Interviewer: The target is an Hpt domain-containing protein from Kiloniella, possibly just one domain of it, and the binder is a nanobody.

Target: MTNIPDETGMPIGSEEEYELMKSQIGDEVIVELIGMAPDTINTQIDKIKEGLSSGDSDLIYQAAHTIKGSASSMFALRLAENAKIMESHSKDLSAAGDYLPTLIQTTEETITWWNNKLSS

Starting nanobody: DVQLVESGGGLVQPGGSLRLSCAASGRGFRPISSGWFRQAPGKEREFVVAIVGSYIINDAVSLEGRFTISRDNAKNTVYLQINSLRPEDTAVYYCASTEALPVLFLDREEGYDYWGQGTLVTVSS

Predicted structure:
């Protein structure tokens, strides 16, 4: 089955926890972290694509693990869950390949959510 | 497949200086954050300094600015400059890295996915 659980009821990120982190580490640091986020996450998406193409399950695992860590540390709840699911699929190339579009979509939505923080 | 290799440790007199190196290798490995930790005999491993993007995180009070991290992205290498060495700086020094976005825990072992084997620094008493 290629249907992936609908996570539209889960918030893209935790606004409250994000603001707490911002208050603890400072505005300048948080702006730099958000500025790094698109390239950082999309690099890992590219590694997942390469792992699927080459059959390299370890590459898929490590890239998904990295996305999960990045999303969790920035309270991007939906992306963290999607990355955890991709991580769990790393040994099953068919399942990982089927899940990749969902991971990409949430990545794009999460980057938008982060960038909205810079414009407020 | 990712490998971090520290070098540059050795025996040094008090007041001396050392520069440690941490060379990273691996398929497409481009760490976002790197840090240095140390473990003195009989003690727990402790944070020294980290770099994330353009920011340096250190314990300036306890280390009195004697430890400076730098990075050479072209060589995929991170350095630790240790100045004004003291006998209590005797420890195995470890580099650590992650490709994840920086977290609040960069001063903790949990913030890093990859670790080197360590390099011994001995400061004579």
């Amino acid at each position: 089955m290629t249907n992936i659980p609908d996570e539209t009821g889960m918030p893209i990120g935790s606004e409250e926890e994000y603001e707490l982190m911002k208050s603890q580490i400072g505005d300048e640091v948080i702006v730099e972290l958000i500025g790094m986020a698109p390239d950082t996450i999309n690099t890992q998406i590219d590694k997942i694509k390469e792992g699927l193409s080459s059959g390299d399950s370890d590459l898929i695992y490590q890239a998904a693990h990295t996305i999960k860590g990045s999303a969790s540390s920035m309270f991007a709840l939906r992306l963290a869950e999607n990355a955890k699911i991709m991580e769990s699929h790393s040994k099953d190339l068919s399942a990982a390949g089927d899940y990749l579009p969902t991971l990409i979509q949430t990545t794009e939505e999460t980057i938008t959510w982060w960038n909205n923080k810079l414009s407020s | 497949d990712v490998q971090l290799v520290e070098s540059g440790g050795g025996l040094v007199q008090p007041g001396g200086s050392l520069r440690l190196s941490c060379a990273a290798s691996g398929r497409g490995f481009r760490p976002i954050s790197s840090g240095w930790f140390r473990q003195a005999p009989g003690k727990e491993r402790e944070f020294v300094v980290a770099i994330v993007g353009s920011y340096i995180i250190n314990d300036a009070v306890s280390l009195e600015g004697r430890f400076t991290i730098s990075r050479d992205n072209a060589k995929n290498t991170v350095y630790l400059q240790i100045n004004s060495l003291r006998p209590e700086d005797t420890a195995v020094y470890y580099c650590a890295s992650t490709e994840a976005l920086p977290v609040l825990f960069l001063d903790r072992e949990e913030g890093y996915d990859y670790w080197g084997q360590g390099t011994l620094v001995t400061v004579s008493s």

Where is the site?

Designer: On a mostly helical surface, with hydrophobic residues such as Leu33 and Met36 and polar ones such as Glu32, Lys47 and Ser70. Numbering is sequential along each chain, not an antibody scheme. Every structure and binding effect here is predicted, and none is measured.

Interviewer: The first round combines N58K in CDR2 and L106G in CDR3. Is affinity left intact?

Designer: Predicted affinity actually rises greatly, so both are carried forward. Neither position holds a lasting target contact, before or after. Elsewhere, binder Val103 and Leu104 gain backbone hydrogen bonds to target Ser73, while contacts with target Glu32, Met36 and Ser70 are lost. Glycine may let CDR3 settle differently, but neither substitution is isolated.

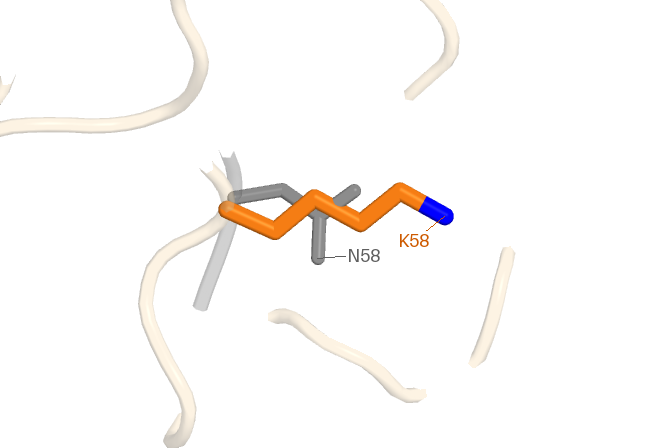
N58K, with the old binder laid onto the new pose and no target residue near enough to draw; close-ups show old side chains gray, new ones orange and target residues blue. The close-ups each come from a single predicted structure, whose polar contacts are dashed; a bond that most other predictions lack is treated as absent in the text.

Interviewer: Is the binder improved by S54G in CDR2?

Designer: It appears not; predicted binding hardly changes, so serine stays. Its hydrogen bond to target Glu32 gives way to glancing contact, suggesting that bond is dispensable.

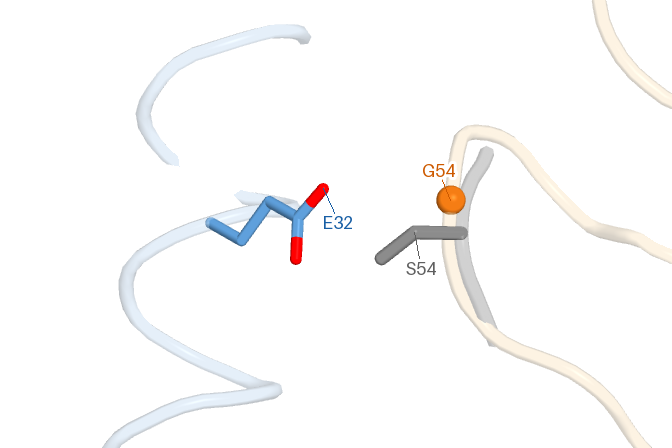
S54G with target Glu32.

Interviewer: True or false: E99S in CDR3 binds about as well as the best design so far?

Designer: False; it is predicted to bind far worse. Binder Glu99 forms a salt bridge with target Lys47. Short, uncharged serine only grazes target Thr40, Gln44 and Thr66, so the charge pair probably matters greatly.

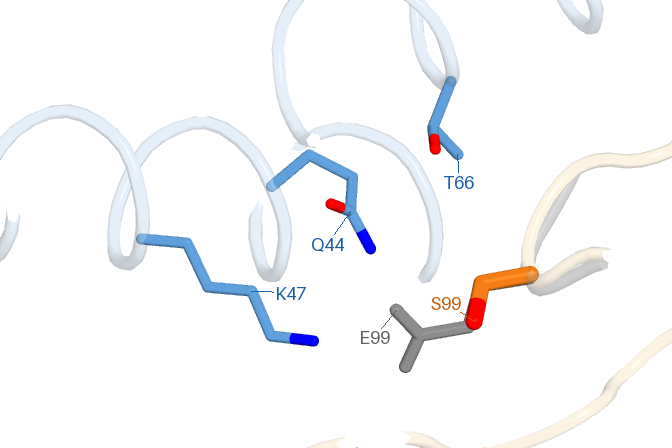
E99S with target Gln44, Lys47 and Thr66.

Interviewer: Should P102L in CDR3 keep, gain or lose binding?

Designer: It is expected to gain a great deal, and becomes the best design so far. Both residues merely brush target Ser73. However, binder Ala100 now meets target Gly69, and binder Leu101 and Ser54 gain backbone hydrogen bonds to target Ser73 and Glu32, respectively. Removing proline's constraint may help the neighbours fit.

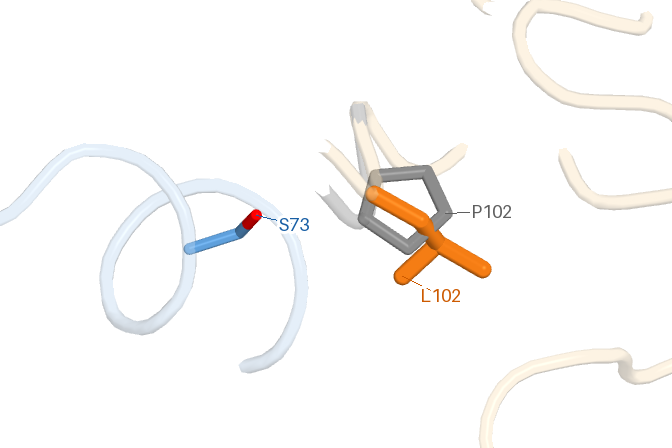
P102L with target Ser73.

Interviewer: With L102R and D113P, both in CDR3, is it stronger or weaker?

Designer: Weaker, by prediction, so both are dropped. Arginine, like leucine, makes only light contact. Proline loses the hydrogen bonds from binder Asp113 to target Gln62 and His65, a plausible cause, though either substitution could contribute.

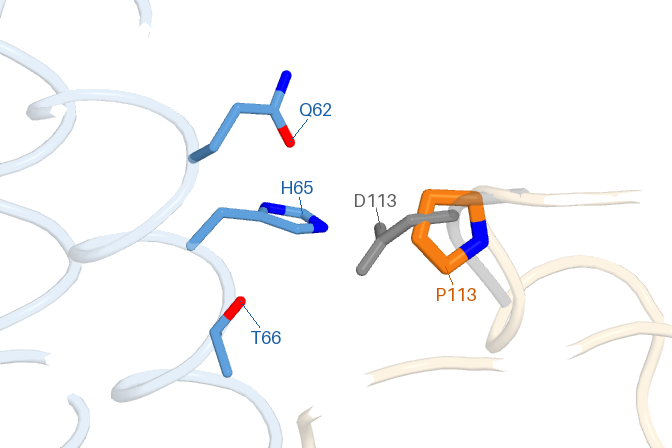
D113P with target Gln62, His65 and Thr66.

Interviewer: Do I57R in CDR2 and V103P in CDR3 leave affinity intact?

Designer: Yes, predicted affinity is about level, and the pair is not kept. Binder position 57 stays off the target. Proline retains valine's contacts with target Met21, Leu33 and Met74, and rests against Ser73 instead of hydrogen-bonding to it.

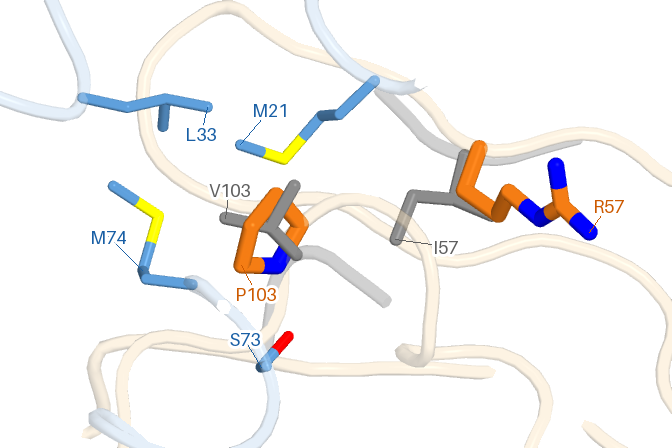
V103P and I57R, with target Met21, Leu33, Ser73 and Met74.

Interviewer: Is the binder improved by G28S in CDR1 with L104F in CDR3?

Designer: Apparently not; modelled binding is similar, so neither stays. Serine loses glycine's backbone hydrogen bond to target Lys47. Phenylalanine, hydrophobic like leucine, still lies against target Met21 and Phe75 and keeps the backbone bond to Ser73.

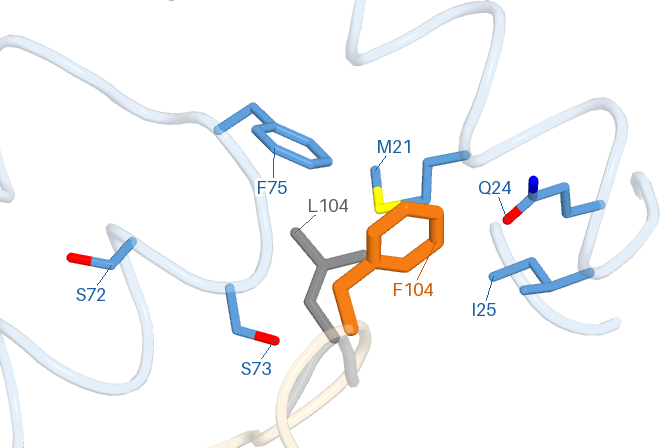
L104F with target Met21, Gln24, Ile25, Ser72, Ser73 and Phe75.

Interviewer: True or false: V103P alone binds about as well as the best design so far?

Designer: False; it is predicted to bind better and is carried forward. Proline nestles against target Leu33, Ser73 and Met74, giving up valine's Met21 contact and backbone bond to Ser73. Its ring may hold the loop in a suitable shape. Presumably I57R offset this benefit earlier.

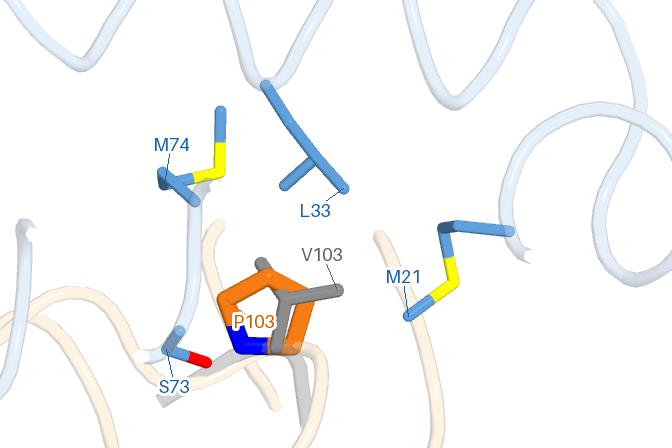
V103P with target Met21, Leu33, Ser73 and Met74.

Interviewer: Should G53N with Y55V, both in CDR2, keep, gain or lose binding?

Designer: The pair is expected to lose binding and is discarded. Asparagine sits more firmly against target Met36 than glycine does. But valine meets target Glu32 instead of covering hydrophobic Ile25 and Val29 as tyrosine does, and binder Ser54 loses its backbone bond to Glu32. Losing the ring may be the cost.

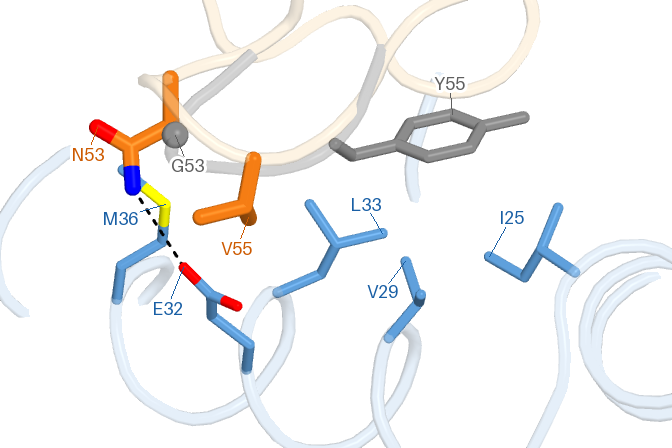
Y55V and G53N, with target Ile25, Val29, Glu32, Leu33 and Met36.

Interviewer: Do L101Y and L104F in CDR3 make it stronger or weaker?

Designer: Weaker in the prediction, so both leucines stay. Tyrosine keeps leucine's contacts with target Met36, Ala37, Ser70 and Met74, adding Thr40 and a hydrogen bond to the Leu33 backbone. Phenylalanine also touches more of the target. Yet binder Ser54 lets go of target Glu32, and binder Tyr55 of target Ile25. The added bulk may displace CDR2.

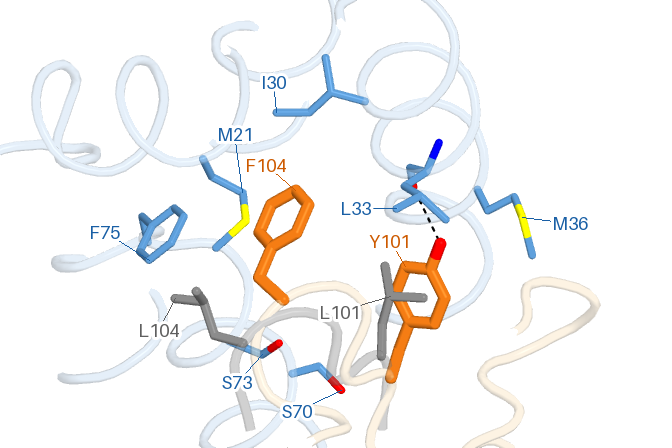
L101Y and L104F, with target Met21, Ile30, Leu33, Met36, Ser70, Ser73 and Phe75.

Interviewer: Is affinity intact with S54N in CDR2 and F105H in CDR3?

Designer: Yes, computed affinity is about the same, and neither is adopted. Asparagine still hydrogen-bonds to target Glu32, though the backbone bond goes. Histidine lies against target Ser72 and Ser73 like phenylalanine, adding a backbone bond to Ser73. Either ring seems acceptable there.

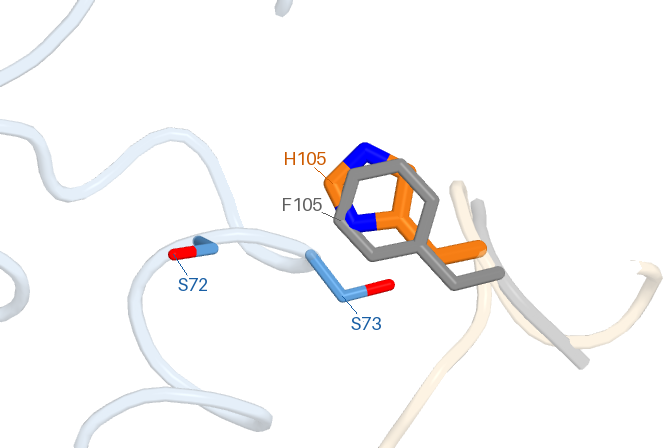
F105H with target Ser72 and Ser73.

Interviewer: Is the binder improved by L102F?

Designer: It appears not; predicted binding worsens, so leucine stays. In the best design so far, it rests against target Gly69, whereas phenylalanine only skims Ser73. Binder Pro103 also loses target Ser73 and Met74, and binder Leu104 its backbone bond to Ser73. The ring may unsettle the loop.

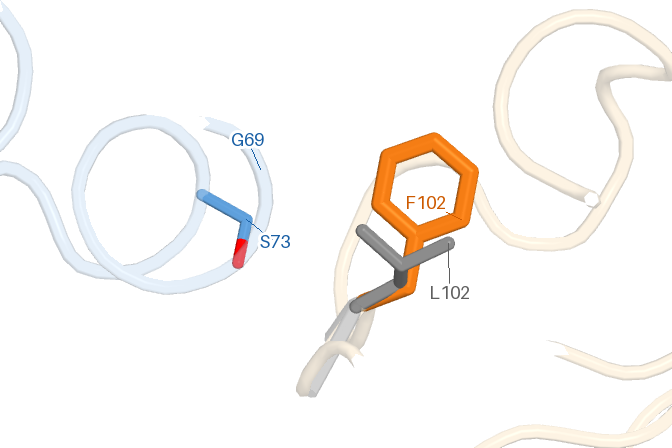
L102F with target Gly69 and Ser73.

Interviewer: True or false: P103R binds about as well as the best design so far?

Designer: False; modelled binding is far worse. Arginine makes a backbone bond to target Ser73 and reaches Met21 and Ile25, but loses proline's Met74 contact, while binder Leu104 loses target Met21. A long, charged side chain probably suits this hydrophobic patch poorly.

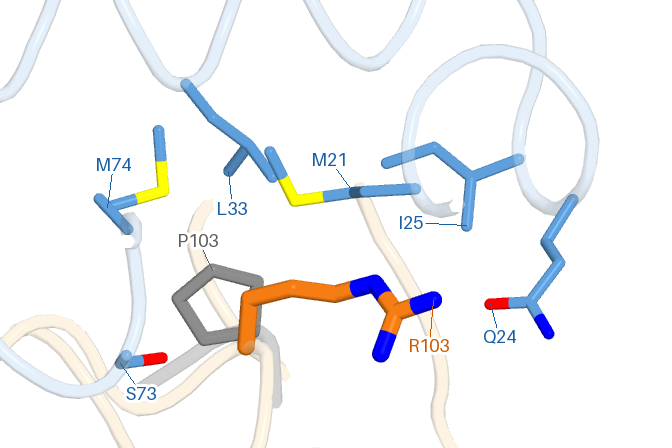
P103R with target Met21, Gln24, Ile25, Leu33, Ser73 and Met74.

Interviewer: Should L101Y with L104I keep, gain or lose binding?

Designer: A large loss is expected, so both are dropped. Tyrosine gives up target Ala37 and now lies against Leu33 and Ser70. Isoleucine keeps target Met21 and Phe75 but no longer rests against Ser73. Both backbone bonds survive, and these modest changes don't explain so large a loss.

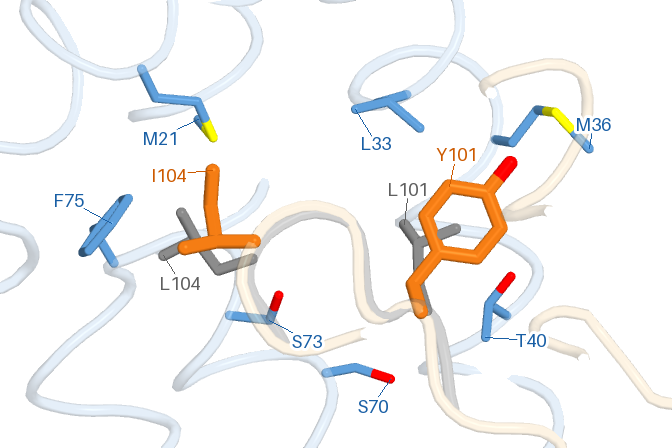
L101Y and L104I, with target Met21, Leu33, Met36, Thr40, Ser70, Ser73 and Phe75.

Interviewer: Does I32L in CDR1 with L101Y make it stronger or weaker?

Designer: Weaker, as computed, so neither is kept. Binder Leu32 meets target Thr40 more firmly than isoleucine does. Tyrosine again bonds to the target Leu33 backbone but loses Met36, and CDR2 again releases target Glu32 and Ile25. Tyrosine is the common suspect across these pairs, though never tried alone.

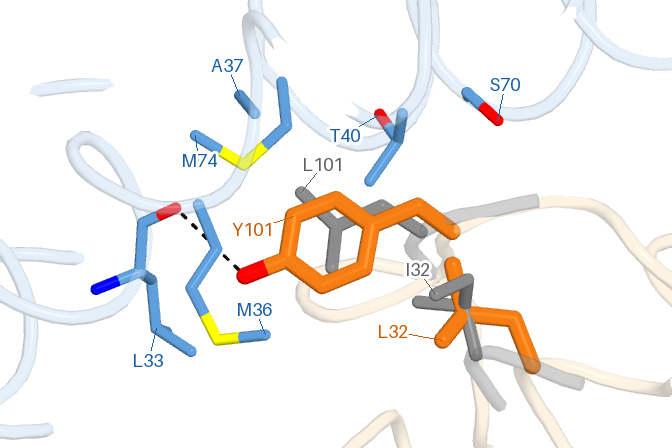
L101Y and I32L, with target Leu33, Met36, Ala37, Thr40, Ser70 and Met74.

Interviewer: Does Y55E leave affinity intact?

Designer: No, predicted affinity drops, so tyrosine stays. Glutamate abandons target Ile25 and Val29 and sits near the like-charged Glu32, to which binder Ser54 loses its hydrogen bonds. Repulsion probably compounds the lost hydrophobic contact.

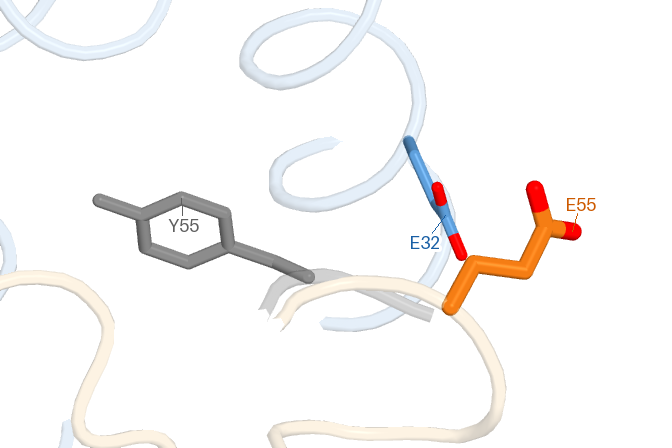
Y55E with target Glu32, the old binder laid onto the new pose.

Interviewer: Which design is best overall?

Designer: The one with N58K, P102L, V103P and L106G. It is predicted to bind far better than the start, with a confidently modelled interface.

Final nanobody: DVQLVESGGGLVQPGGSLRLSCAASGRGFRPISSGWFRQAPGKEREFVVAIVGSYIIKDAVSLEGRFTISRDNAKNTVYLQINSLRPEDTAVYYCASTEALLPLFGDREEGYDYWGQGTLVTVSS

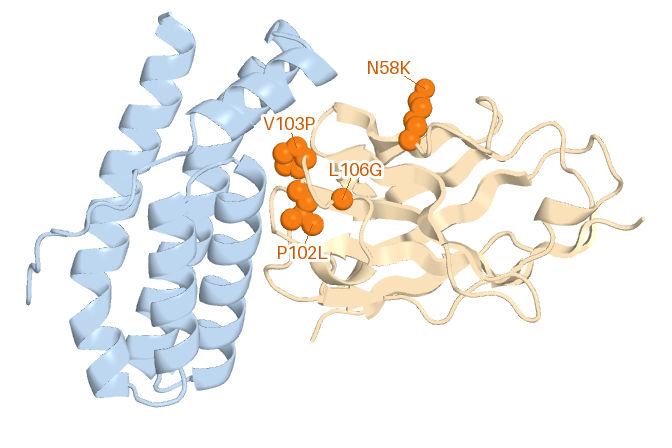
The final complex, target pale blue and binder pale orange, with side chains that differ from the start as orange spheres.

Interviewer: What does this target want from a binder?

Designer: The predictions favor a CDR3 with moderately sized hydrophobic side chains: binder Leu101 against target Met36, Ala37 and Met74, Leu102 against Gly69, compact Pro103 against Leu33 and Met74, and Leu104 against Met21 and Phe75. Backbone hydrogen bonds tie this stretch to target Ser70 and Ser73.

Around it, they favor acidic Glu99 facing target Lys47 and Gln44, probably Asp113 bonding to target Gln62 and His65, and Tyr55's ring over target Ile25 and Val29. Binder positions 54 and 105 look more tolerant, and Lys58 and Gly106 seem to help indirectly, judged only as a pair.

They disfavor losing the acid at binder position 99, arginine at 103, proline or phenylalanine at 102, an acid at 55 and probably tyrosine at 101. Extra contacts from bulkier residues do not reliably improve predicted binding.